The binder covers a patch of helix and neighbouring strands on its target, a DUF4286 family protein from Bacteroidia. All structures and binding outcomes here are computed predictions, not measurements.

Target sequence: MYLFNASFYIEENDILAWNSWVRGEFLPRVEEASGGLKGEQYEVISSRAGSMRIFSIQWRCVEEELDILDKAVAEQLGNYQAQGADPSTWFCSIMKML

Starting binder, a nanobody: QVQLQESGGGLVQTGGSLRLSCKASGRDFKFYGMAWSRQAPGKQREFVASISPFGGYTYYSGSVKGRFTVSRDNAKETVYLQMNDLKPEDSAVYYCAARHISGGGRGEEFYQYWGRGTQVTVSS

Numbering is sequential along each chain rather than by an antibody scheme. Each variant mutates the running best, initially this nanobody, and is compared with it.

Q: Would G to H at position 55, with S to H at position 102, make predicted binding worse or better?

A: Much worse. In the binder's CDR2, the G55 backbone hydrogen-bonds to target D70; in CDR3, S102 pairs backbone to backbone with target C92. The variant has no reliable placement on the target. Histidine rings may crowd these close approaches.

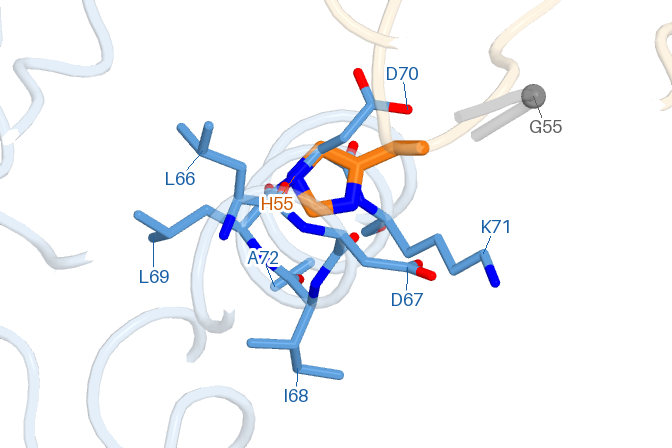
G to H at position 55, overlaid on the earlier pose near target D67, D70 and K71, with the old side chain gray, the new orange and the target blue. Dashes in these pictures mark polar contacts in a single prediction; a bond that most other predictions lack is treated as absent in the text.

Q: Do F to M at position 31 and G to S at position 56 push predicted affinity up or down?

A: Sharply down. Binder F31, in CDR1, rests against target Y2, E63 and L66, while the G56 backbone bonds to target D70. No dependable pose remains. Methionine lacks the flat ring and serine restricts the backbone, so either could be responsible.

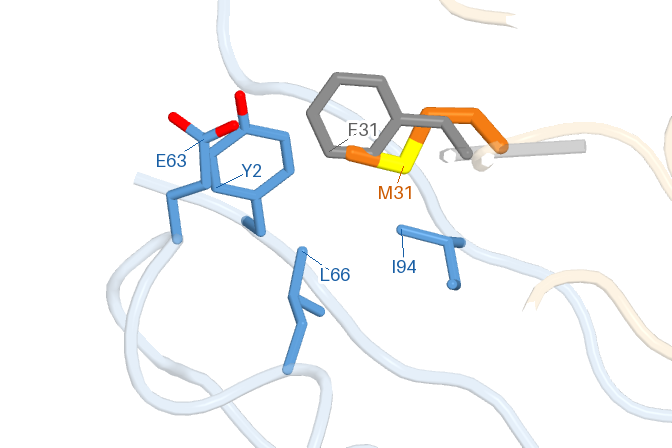
F to M at position 31, beside target Y2, E63 and L66.

Q: Do S to R at position 52 and S to E at position 102 reduce predicted binding?

A: Yes, severely. Binder S52, in CDR2, hydrogen-bonds to target D70, and S102 to target C92. Arginine complements aspartate in charge, but both replacements may be too long, and the complex becomes uncertain.

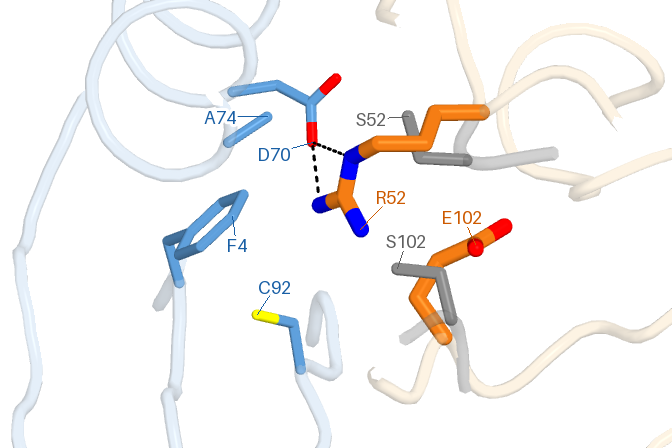
S to R at position 52 and S to E at position 102, near target D70 and C92.

Q: How does S to R at position 52 look alongside G to D at position 105?

A: Poor; predicted binding deteriorates greatly, with no trustworthy pose. The binder again gives up the serine that bonds to target D70, while G105, in CDR3, only brushes target P87 and S88. The recurring arginine is suspect, though never tested alone.

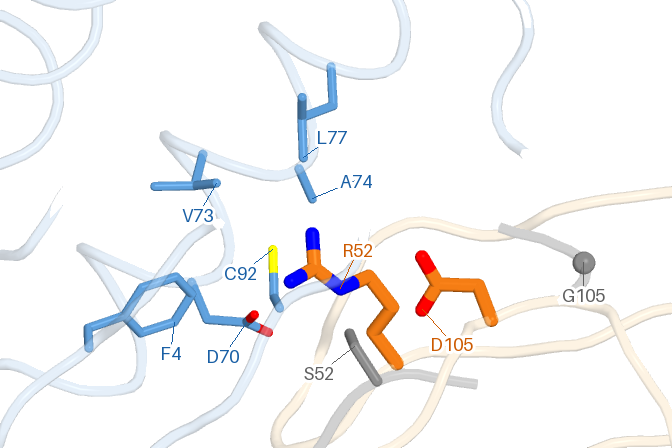
S to R at position 52 and G to D at position 105, with target F4, D70 and A74.

Q: Are G to I at position 105 and R to T at position 106 tolerated without loss of affinity?

A: Yes, and predicted affinity rises greatly. Where glycine made only glancing contact, binder I105 nestles against target S88 and F91. Binder R106 grazed target S88; T106 has no lasting contact. Hydrophobic burial against the aromatic ring plausibly helps, although the mutations are not separated. Both carry forward in the new running best.

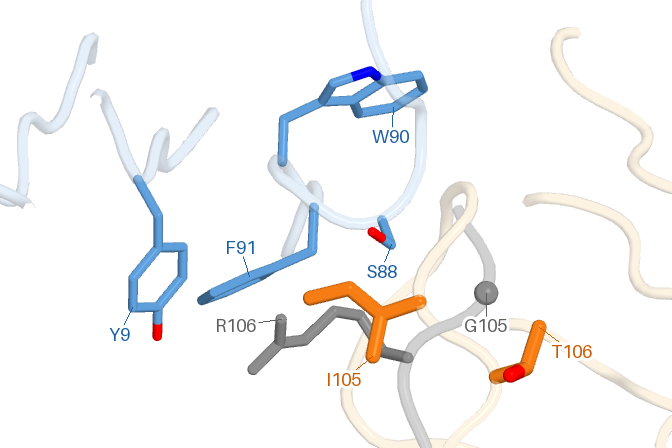
G to I at position 105 and R to T at position 106, near target S88, W90 and F91.

Q: Would F to K at position 31, with Y to S at position 57, worsen or improve predicted binding?

A: Worsen it greatly, leaving the pose unresolved. Binder F31 lies against target Y2, E63 and L66. Binder Y57, in CDR2, meets target A74 and W90 and hydrogen-bonds to target Q81. Losing both rings probably removes considerable buried surface.

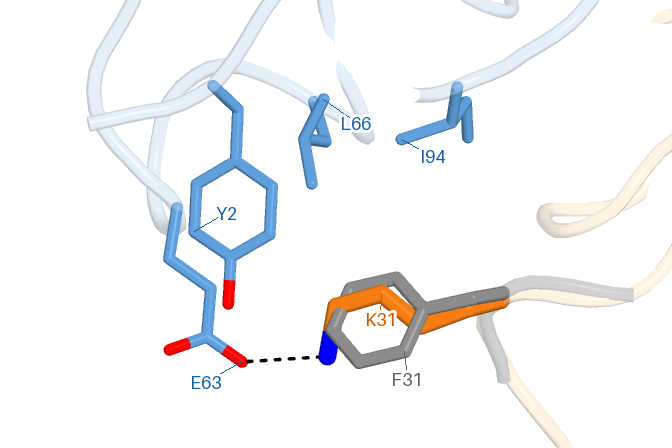
F to K at position 31, beside target Y2, E63 and L66.

Q: Which way do G to M at position 56 and I to A at position 105 move predicted affinity?

A: Far down, with no credible docking. Methionine may disturb the binder's G56 backbone bond to target D70, and alanine offers less than I105 to bury against target S88 and F91.

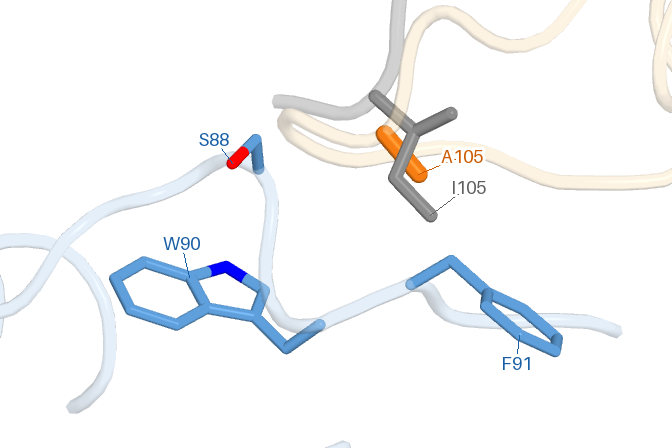
I to A at position 105, near target S88, W90 and F91.

Q: Do P to H at position 53 and G to R at position 55 weaken predicted binding?

A: Yes, drastically. Binder P53 touches target I94, and G55 bonds to target D70. The variant finds no convincing position, perhaps because rigid proline and flexible glycine together shape this CDR2 turn.

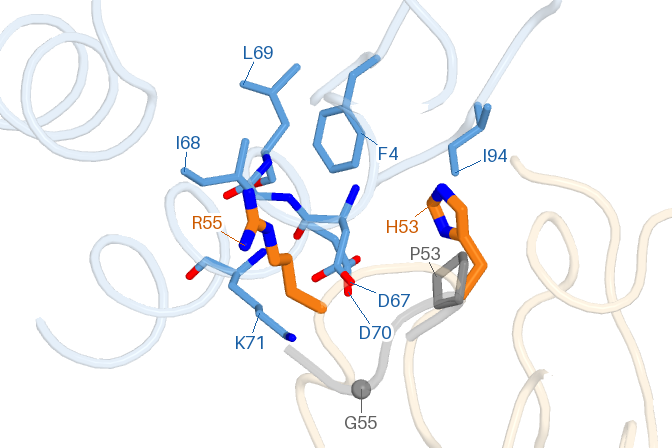
P to H at position 53 and G to R at position 55, overlaid on the earlier pose near target D70 and I94.

Q: How do Y to S at position 57 and G to P at position 103 look for binding?

A: Poor; predicted binding falls steeply and the pose is unreliable. Serine probably cannot span target A74, Q81 and W90 as binder Y57 does. Binder G103 only skims target W90, but proline could bend CDR3 unfavorably.

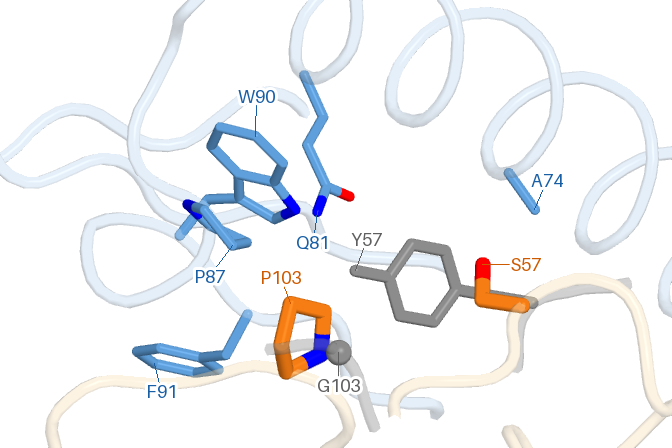
Y to S at position 57 and G to P at position 103, near target A74, Q81 and W90.

Q: Can the binder accept P to H at position 53 and S to L at position 102 without losing affinity?

A: No, much predicted affinity is lost, along with any clear pose. Histidine replaces the binder's compact nonpolar contact with target I94. Leucine could in principle keep the backbone bond to target C92, but may not fit.

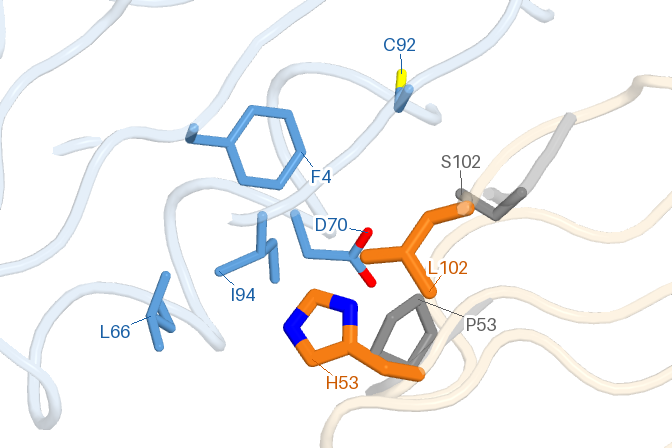
P to H at position 53 and S to L at position 102, near target C92 and I94.

Q: Would S to G at position 52 and S to G at position 102 make predicted binding worse or better?

A: Far worse, with the placement again in doubt. Excess bulk cannot explain this result. Glycine removes the binder's S52 hydroxyl, a natural partner for target D70, and may loosen the backbone facing target C92.

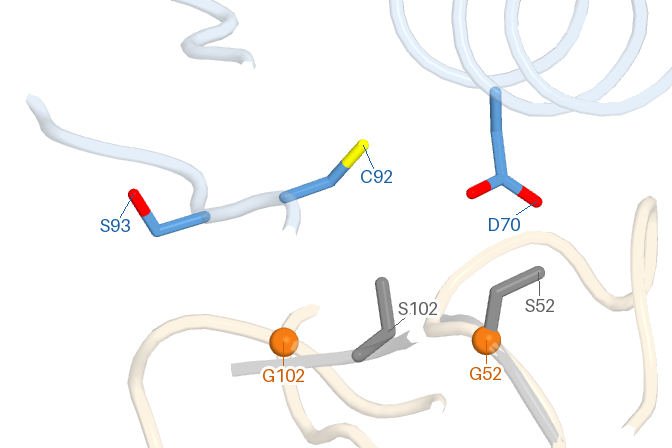
S to G at positions 52 and 102, overlaid on the earlier pose near target D70 and C92.

Q: Do T to I at position 58 and Y to L at position 59 push predicted affinity up or down?

A: Up. Neither new CDR2 side chain steadily touches the target, and binder Y59's contact with target P87 disappears. Nearby, binder Y57 gains contact with target L77 and switches its hydrogen bond from target Q81 to W90. Binder G104 also pairs with the target W90 backbone. The benefit therefore seems indirect. Both mutations join the running best.

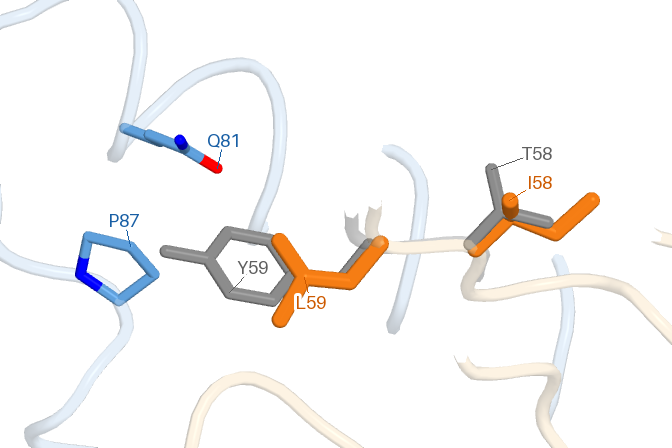
T to I at position 58 and Y to L at position 59, near target Q81 and P87.

Q: Do K to E at position 30 and G to P at position 56 reduce predicted binding?

A: Yes, heavily, and no firm pose emerges. Binder K30, in CDR1, forms a salt bridge with target E63, which glutamate would likely repel. Proline lacks the backbone NH that binder G56 can offer target D70.

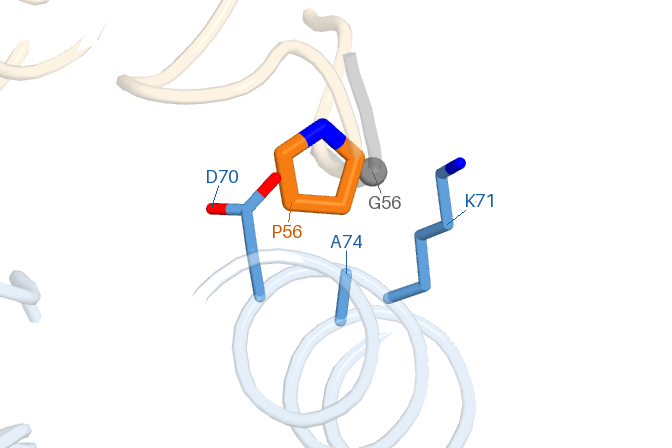
G to P at position 56, overlaid on the earlier pose near target D70, K71 and A74.

Q: What is the outlook for F to D at position 54 with Y to M at position 57?

A: Poor; predicted binding drops sharply and the arrangement is uncertain. Binder F54 lies along target L66, D67 and D70, its backbone bonding to D70, so aspartate brings like charges together. Methionine cannot supply a hydroxyl like that of binder Y57, which bonds to target W90.

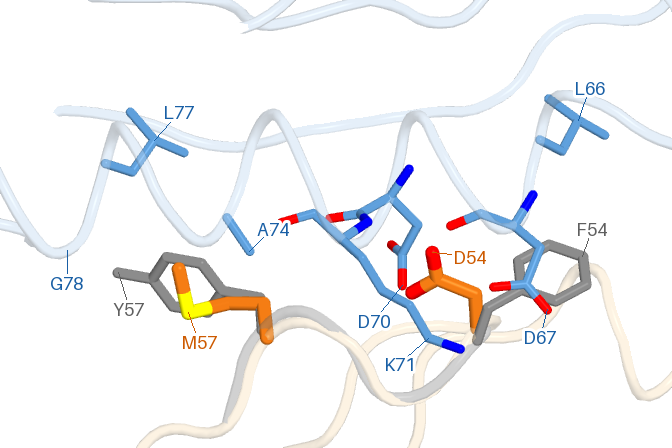
F to D at position 54 and Y to M at position 57, overlaid on the earlier pose near target D67, D70 and L77.

Q: Are K to N at position 30 and G to L at position 103 tolerated?

A: No, predicted affinity plunges, without a well-defined complex. Neutral asparagine forfeits the binder's salt bridge to target E63. Binder G103 lightly touches target W90 and F91, where leucine may lack room.

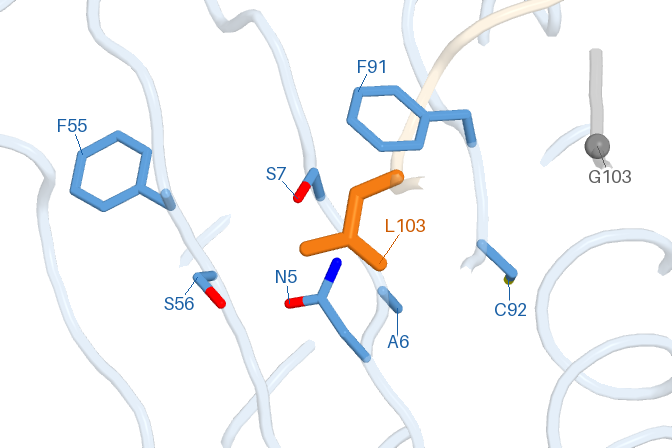
G to L at position 103, overlaid on the earlier pose near target F91 and C92.

Q: Would I to G at position 105 and T to R at position 106 worsen or improve predicted binding?

A: Worsen it greatly. In the running best, binder I105 sits against target W90 and F91 and pairs with the W90 backbone. Glycine retains none of this, and neither residue at 106 holds a contact. The reversal supports isoleucine as the likelier source of the earlier gain.

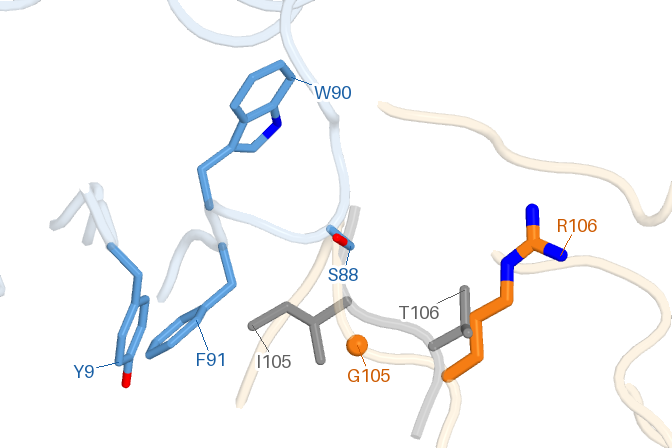
I to G at position 105 and T to R at position 106, near target W90 and F91.

Q: Do G to R at position 56 and H to N at position 100 move predicted affinity up or down?

A: Far down. Binder R56 forms salt bridges with target D67 and D70, and CDR3 gains contacts with target Y9 and P87. However, binder S52, F54 and G55 lose their hydrogen bonds to target D70. Position 100 grazes target S93 either way. The new charge pairs apparently cannot replace the original network.

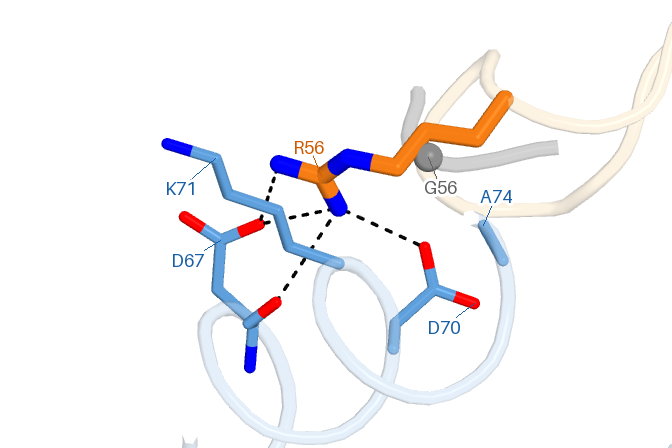
G to R at position 56, beside target D67, D70, K71 and A74.

The best design overall carries I58, L59, I105 and T106, with a confidently modelled interface and far better predicted binding than the start.

Final sequence: QVQLQESGGGLVQTGGSLRLSCKASGRDFKFYGMAWSRQAPGKQREFVASISPFGGYILYSGSVKGRFTVSRDNAKETVYLQMNDLKPEDSAVYYCAARHISGGITGEEFYQYWGRGTQVTVSS

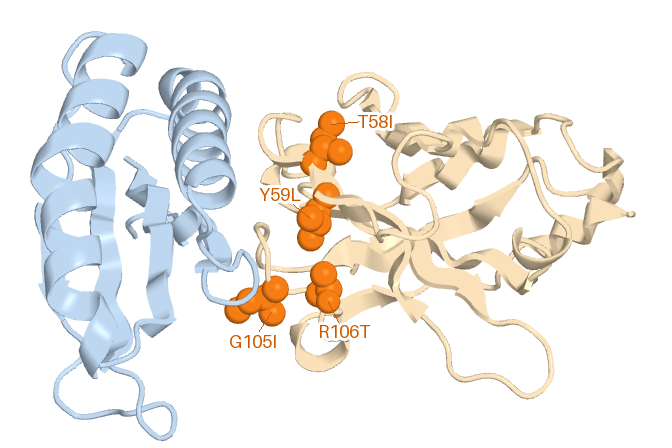
The final complex, target pale blue and binder pale orange, with side chains that differ from the start as orange spheres.

The predictions favor a binder that surrounds target D70 with S52 and the backbone of F54, G55 and G56, keeping P53 against target I94. They favor aromatic side chains at binder positions 31, 54 and 57 along the target's helical surface, and a positive charge at 30 facing target E63. In CDR3, they favor backbone pairing with target W90 and C92, serine at 102, and hydrophobic I101 and I105 against target F91.

Because mutations always come in pairs, these individual preferences are inferences. The predictions argue against enlarging the glycines at binder positions 55, 56 and 103, stripping away the aromatic rings at 31, 54 and 57, or trading the hydrogen bonds around target D70 for a salt bridge.